The target was a DUF2293 domain-containing protein from Salinarimonadaceae, with the sequence: MADMATRKTGKAQRIRAAGAPAASAGGRRERLDEALDHLAPRLPRFEREAIIDHALDSPGLSTADPGNAAWLAMVAYIRHVFTDYDALLADGFDQDAARFFVIDEINDYLAEWGARRRVEGSE

The starting design was a 94-residue minibinder: SMKEFLRNIYEKAKKEIKKLKDQIPDYLPYYPDIIDKIEKYEKELDELFEGDEDDFNDEEVEEVTRLAKEYLKLYKKLKRIRNDIRRLKNGLNN

This is the structural model for those sequences.
């Protein structure tokens, strides 16, 4: 019993290690984390985890290049969490108008988080 | 044009503020101060939009954008006041 449990765990791991690099196939979270380190070096930990979760869960972002997904998820996170964007939409302003009004606020957060890249009017 | 884009946003906000004024009792504390600020920004924005040029230059875009953002903050304050009034009415009916 103890020998079978120990042998079973050890054997399964050895077999996988020998022939199965697939155990590392779930590296997308790690790649998103690395991308955010480059994109926004001072990004706070709580926001980092929320941004990564959004990038993994969003249909349009989950299959995109991790660098692009990280960027777009971070911008969307700032827009929805730290600006009045959603409130403006609820008040009947269209998407272009709401994005125009919050773009400077988004870029202020990006600068505070150490990003060199900025959002331009159509993003 | 940027002038027409900003005009459409301003006219939308002005219309929504007018609706909110109709829903808020004018005897509330601080309400006259908020209204005075709204009227000040409307005067400034109206003057900027009255210019003869078809579009704004970069300085005008920056100034109108700044004024419109302040105007929208006052809109949000009015919306909060209206919502608080509704919550108080609902609480009294419980």
């Amino acid at each position: 019993m103890a020998d079978m449990a120990t042998r079973k765990t050890g054997k399964a791991q050895r077999i996988r290690a020998a022939g199965a690099p697939a155990a590392s196939a779930g590296g997308r979270r790690e790649r998103l984390d690395e991308a955010l380190d480059h994109l926004a070096p001072r990004l706070p930990r709580f926001e980092r985890e929320a941004i990564i979760d959004h990038a993994l869960d969003s249909p349009g972002l989950s299959t995109a290049d991790p660098g692009n997904a990280a960027w777009l998820a971070m911008v969307a996170y700032i827009r929805h969490v730290f600006t009045d964007y959603d409130a403006l939409l609820a008040d009947g302003f269209d998407q272009d108008a709401a994005r125009f009004f919050v773009i400077d606020e988004i870029n202020d957060y990006l600068a505070e988080w150490g990003a060199r890249r900025r959002v331009e009017g159509s993003e | 044009s940027m002038k027409e884009f900003l005009r459409n946003i301003y006219e939308k906000a002005k219309k929504e503020i007018k609706k909110l004024k109709d829903q808020i009792p004018d005897y509330l504390p601080y309400y006259p101060d908020i209204i005075d600020k709204i009227e000040k920004y409307e005067k400034e924005l109206d003057e900027l939009f009255e210019g003869d040029e078809d579009d704004f230059n970069d300085e005008e875009v920056e100034e109108v954008t700044r004024l419109a953002k302040e105007y929208l903050k006052l809109y949000k304050k009015l919306k909060r006041i209206r919502n608080d009034i509704r919550r108080l009415k609902n609480g009294l009916n419980n």

The site on the target comprised the helical residues Asp84, Ala87, Leu88, Asp91, Asp96, Ala97, Phe100, Phe101 and Asp104 and the loop residues Gly92, Phe93 and Asp94, a mixture of hydrophobic and acidic surface. The starting design could not be placed reliably against the target. All structures and outcomes below were predicted by computation, and none was measured experimentally.

## Candidate 1: Thr65 to Leu

Binder Thr65, in helix 3, had no established contacts and was mutated to Leu. The change was predicted to be deleterious and was not kept. The binding mode stayed uncertain, so no contact explained the loss.

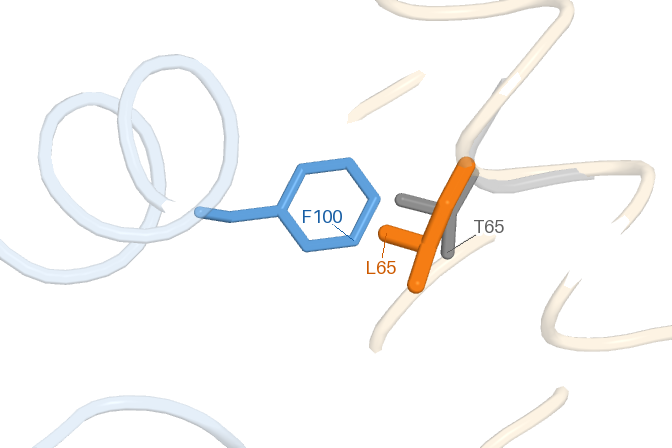
Thr65 to Leu near target Phe100, with the earlier binder superposed on the new pose (old side chain gray, new one orange, target residues blue). In every panel, a dashed line is a polar contact in that particular model; the text counts only contacts that most of the models share.

## Candidate 2: Phe5 to Val

In helix 1 of the starting design, Phe5, whose partners were likewise unknown, was mutated to Val. The smaller side chain was predicted to be neutral. The complex remained poorly defined, and Phe5 was retained.

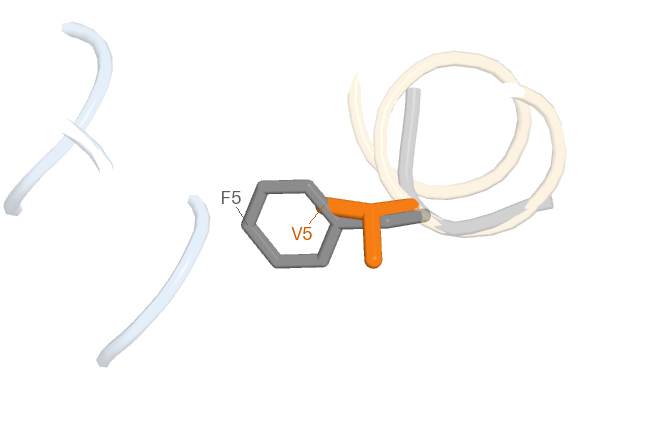
Phe5 to Val, with the earlier binder superposed on the new pose and no target residue close enough to draw.

## Candidate 3: Thr65 to Tyr

Binder Thr65, still without assigned contacts, was mutated to Tyr. Predicted binding was essentially unchanged, and the starting design stood. No reliable placement emerged to show why Tyr was tolerated where Leu was not.

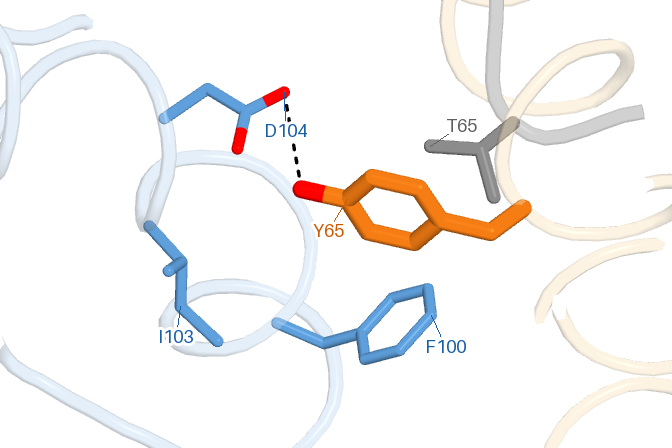
Thr65 to Tyr, with target Phe100, Ile103 and Asp104.

## Candidate 4: Lys79 to Gln

Lys79, in binder helix 3 and with no defined partner, was mutated to Gln. This was predicted to weaken binding and was discarded. The pose was again uncertain, although losing a positive charge may have reduced attraction to the acidic site.

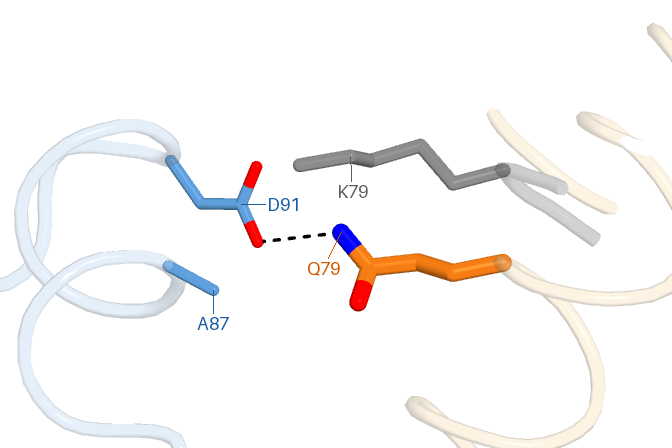
Lys79 to Gln, with target Ala87 and Asp91.

## Candidate 5: Phe5 to Thr

Binder Phe5, its contacts still unresolved, was mutated to Thr. The mutation was predicted to be neutral and was not adopted. The binder still lacked a dependable placement, so tolerance of Val and Thr said little about this position in a formed interface.

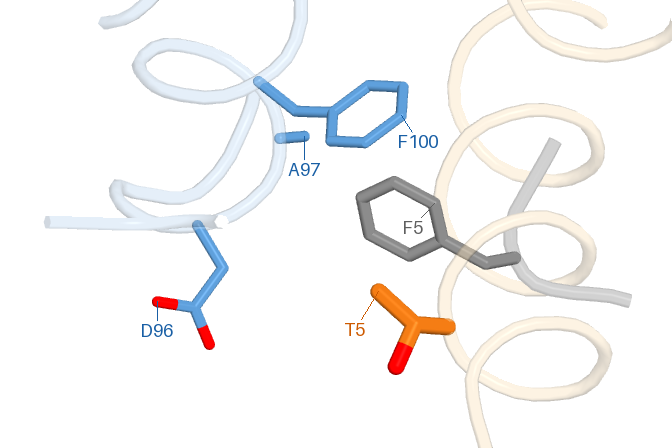
Phe5 to Thr, with target Asp96, Ala97 and Phe100.

## Candidate 6: Leu72 to His

Leu72, in binder helix 3, had no assignable contacts and was mutated to His. The modelled interface improved, and this became the best design so far. The binder now took a defined position, with His72 resting against target Leu88 and Phe101. An imidazole ring can pair with both aliphatic and aromatic groups, but Leu should also suit these neighbours, so the contacts did not fully explain the gain.

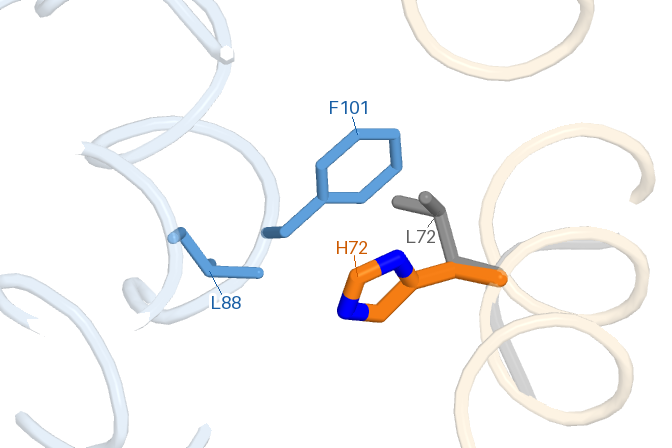
Leu72 to His beside target Leu88 and Phe101, with the earlier binder superposed on the new pose.

## Candidate 7: Asn8 to Lys

In the His72 design, Asn8 of helix 1 was hydrogen-bonded to target Asp94. Mutating Asn8 to Lys was predicted to impair binding, and Asn was kept. The variant could not be positioned with confidence. Although Lys complements Asp in charge, the short amide probably offered a geometry that the long, flexible side chain could not reproduce.

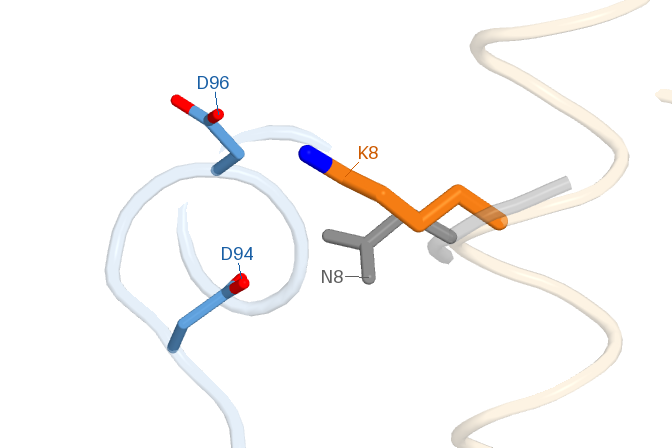
Asn8 to Lys, with target Asp94 and Asp96.

## Candidate 8: Thr65 to Ala

Binder Thr65, which now lay against target Phe100, was mutated to Ala. The modelled interface deteriorated sharply, and the mutation was rejected. The binding mode became uncertain, perhaps because Ala was too small to cover the aromatic ring. Size alone was unlikely to be the rule, since neither Leu nor Tyr had helped in the starting design.

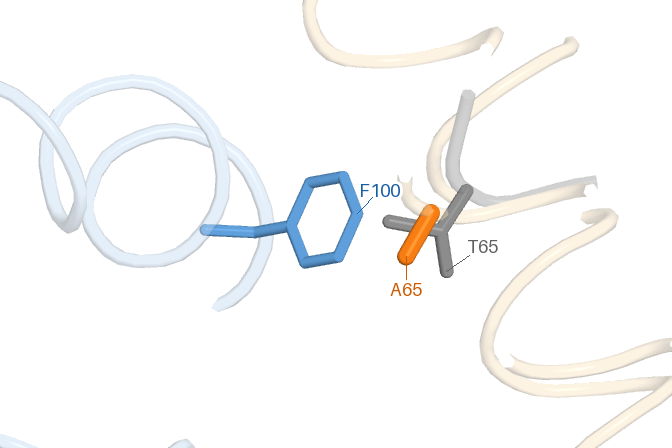
Thr65 to Ala, with target Phe100.

## Candidate 9: Tyr75 to Arg

Tyr75, in binder helix 3, formed a hydrogen bond with target Asp91 and contacted Phe93. Mutating Tyr75 to Arg was predicted to be strongly deleterious, and Tyr was retained. No dependable complex was obtained. Arg could in principle pair with Asp91, but probably could not replace the ring that met Phe93.

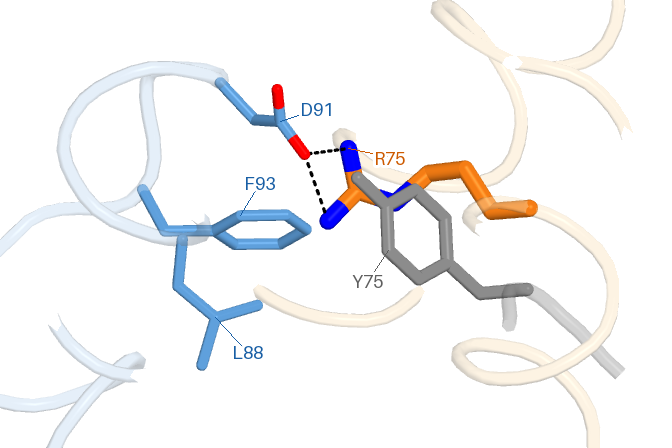
Tyr75 to Arg, with target Leu88, Asp91 and Phe93.

## Candidate 10: Tyr75 to Lys

The same Tyr75, bridging target Asp91 and Phe93, was mutated to Lys. This was predicted to weaken binding greatly, leaving the His72 design as the best so far. The placement again became unreliable. Together, the two cationic variants suggested that charge was no substitute for a rigid ring bearing a hydrogen-bond donor.

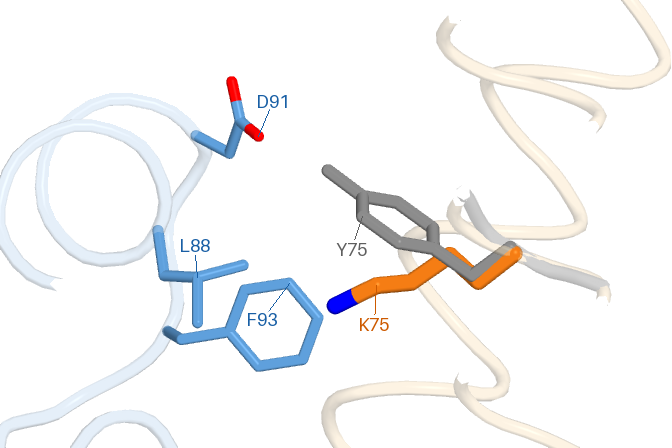
Tyr75 to Lys near target Leu88, Asp91 and Phe93, with the variant superposed on the earlier design's pose.

## Candidate 11: Glu16 to Gln

Glu16, in binder helix 1, touched target Phe93 and was mutated to Gln. The modelled interface improved markedly, and Gln16 was carried forward with His72. The new residue contacted both Gly92 and Phe93 of the target loop. Because Gln keeps the shape of Glu without its charge, the likely benefit was relief of repulsion from nearby carboxylates such as target Asp91, together with a lower cost of burial.

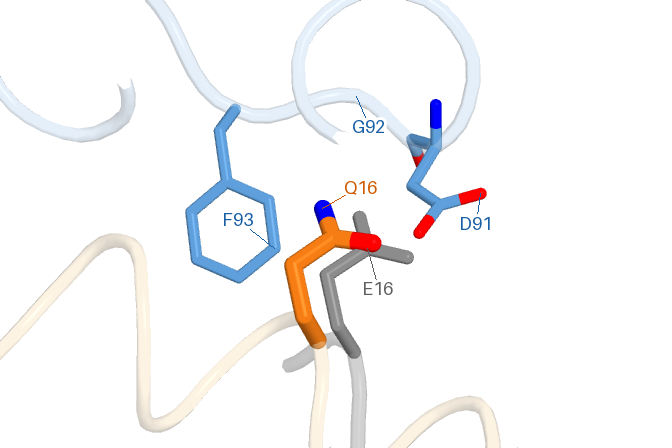
Glu16 to Gln, with target Asp91, Gly92 and Phe93.

## Candidate 12: Gln16 to Tyr

Binder Gln16, lying against target Gly92 and Phe93, was mutated to Tyr. The change was predicted to impair binding severely and was dropped. The binder lost its defined position, possibly because a bulky, rigid ring could not fit so close to the loop.

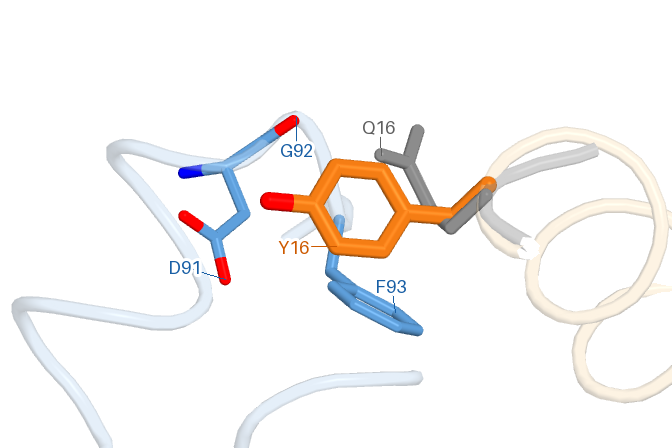
Gln16 to Tyr near target Asp91, Gly92 and Phe93, with the variant superposed on the earlier design's pose.

## Candidate 13: Lys12 to Gln

Lys12, in binder helix 1, lay against target Asp94 and formed a salt bridge with it. Mutating Lys12 to Gln was predicted to be beneficial, and Gln12 joined Gln16 and His72 in the best design so far.

Gln12 contacted target Phe93 and Asp94 and hydrogen-bonded to both the backbone and the side chain of Asp94. Binder Gln16 also gained a hydrogen bond to the backbone of target Asp91, while binder Ile9 lost contact with target Asp96. An amide can both donate and accept hydrogen bonds, and this closer fit to the loop probably outweighed the lost salt bridge.

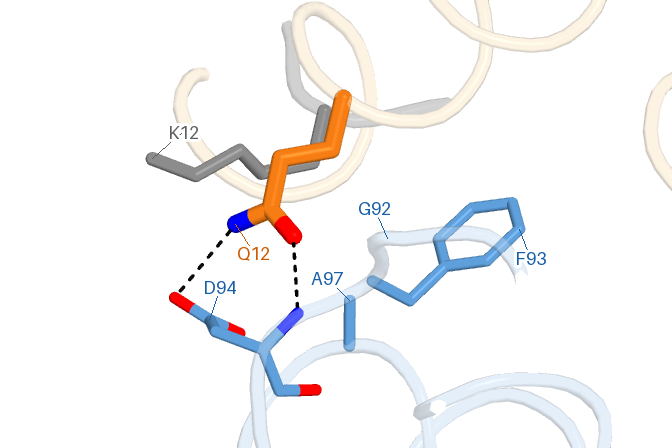
Lys12 to Gln, with target Gly92, Phe93, Asp94 and Ala97.

## Candidate 14: Gln16 to Ala

Binder Gln16, now bonded to the backbone of target Asp91 and touching Phe93, was mutated to Ala. The modelled interface deteriorated, so Gln stayed. Ala16 still reached Phe93, which pointed to the missing hydrogen bond as the likely cost.

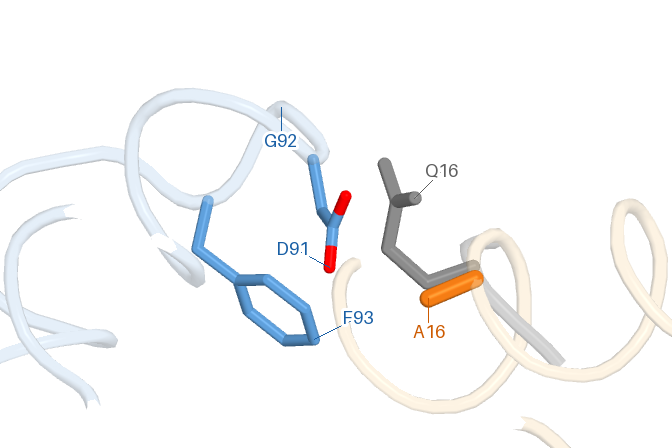
Gln16 to Ala, with target Asp91, Gly92 and Phe93.

## Candidate 15: Ile9 to Trp

Ile9, in binder helix 1, sat among target Ala97, Phe100 and Phe101 and was mutated to Trp. This was predicted to be highly deleterious and was not kept.

Trp9 touched the same residues, but the surrounding contacts shifted. Binder Phe5 and Tyr71 gained contact with target Phe100 and Phe101, respectively, and binder Lys69 formed a salt bridge with target Asp108. Meanwhile, binder Gln12, Ala13 and His72 lost their respective packing against target Asp94, Phe101 and Leu88. The large indole probably displaced the helices from a better-fitting arrangement.

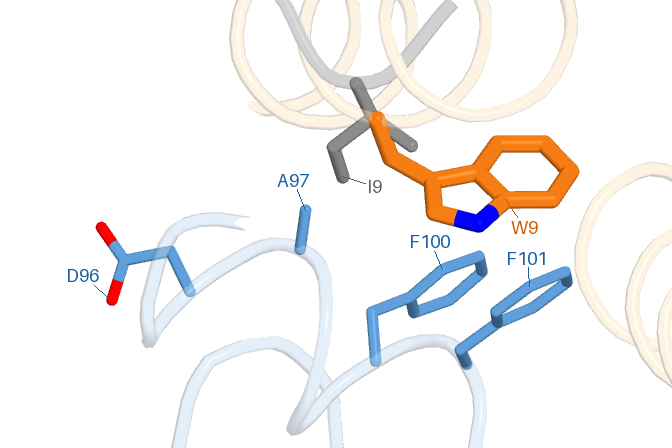
Ile9 to Trp, with target Asp96, Ala97, Phe100 and Phe101.

## Candidate 16: Gln16 to Leu

Binder Gln16, which engaged the target's Asp91 backbone and Phe93, was mutated to Leu. The mutation was predicted to weaken binding and was set aside. Leu16 contacted target Asp91, Gly92 and Phe93, and binder His72 also reached Phe93. As with Ala, however, the hydrogen bond was gone, and the added packing apparently did not compensate.

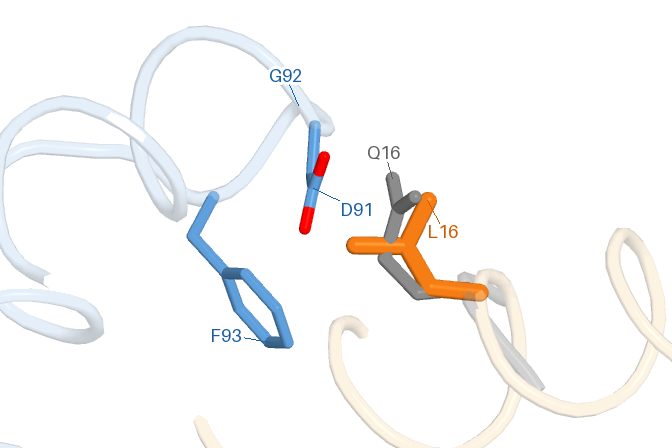
Gln16 to Leu, with target Asp91, Gly92 and Phe93.

## Candidate 17: His72 to Leu

Binder His72, in contact with target Leu88 and Phe101, was mutated back to Leu. The reversion was predicted to be neutral, and His72 was retained.

Leu72 kept both contacts and added target Phe93. Binder Ala13 switched from target Phe101 to Phe93, binder Lys69 reached target Phe100, and binder Lys76 formed a salt bridge with target Asp84. The earlier advantage of His therefore seemed to depend on context: with Gln12 and Gln16 holding the loop, either residue served.

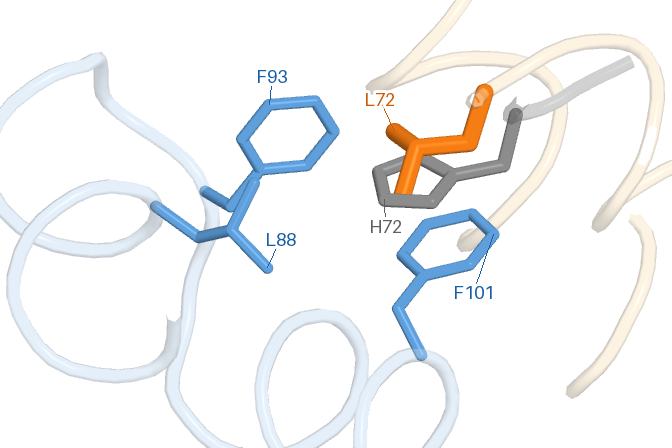
His72 to Leu, with target Leu88, Phe93 and Phe101.

## Candidate 18: Leu6 to Ala

Leu6, in binder helix 1, leaned on target Phe100 and was mutated to Ala. This was predicted to impair binding, and Leu was kept. Ala6 made no consistent contact with the target, suggesting that a longer hydrophobic side chain was needed to reach the ring.

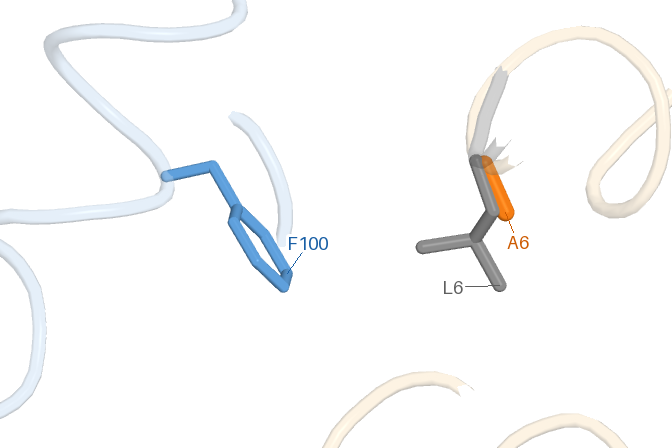
Leu6 to Ala, with target Phe100.

## The best design and the target's preferences

The best design overall was candidate 13, which combined Leu72 to His, Glu16 to Gln and Lys12 to Gln. Its interface was modelled with confidence, and its predicted binding was far better than that of the starting design.

Its sequence was: SMKEFLRNIYEQAKKQIKKLKDQIPDYLPYYPDIIDKIEKYEKELDELFEGDEDDFNDEEVEEVTRLAKEYHKLYKKLKRIRNDIRRLKNGLNN

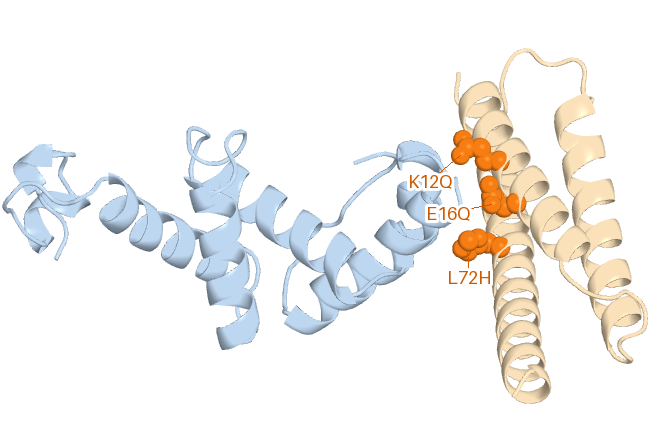
The final complex, with the target in pale blue, the binder in pale orange and the side chains that differ from the start as orange spheres.

Along target residues Asp91 to Asp94, the predictions favored neutral hydrogen-bonding side chains: binder Asn8 and Gln12 at Asp94, Gln16 at the Asp91 backbone, and Tyr75 spanning Asp91 and Phe93. Despite the site's acidity, Lys fared worse at positions 8, 12 and 75, as did Arg at 75. Position 16 favored Gln over Glu, Ala, Leu and Tyr. Positive charge did have a place at binder Lys69 and Lys79, which formed modelled salt bridges with target Asp104 and Asp91, respectively.

Over the hydrophobic patch, the predictions favored moderately sized side chains: binder Ile9 against target Ala97, Phe100 and Phe101, binder Leu6 and Thr65 against Phe100, and His or, in the final background, Leu at 72 against target Leu88 and Phe101. They argued against trimming positions 6 or 65 to Ala, placing a bulky aromatic ring at 9 or 16, or giving up a fitted hydrogen bond for charge alone.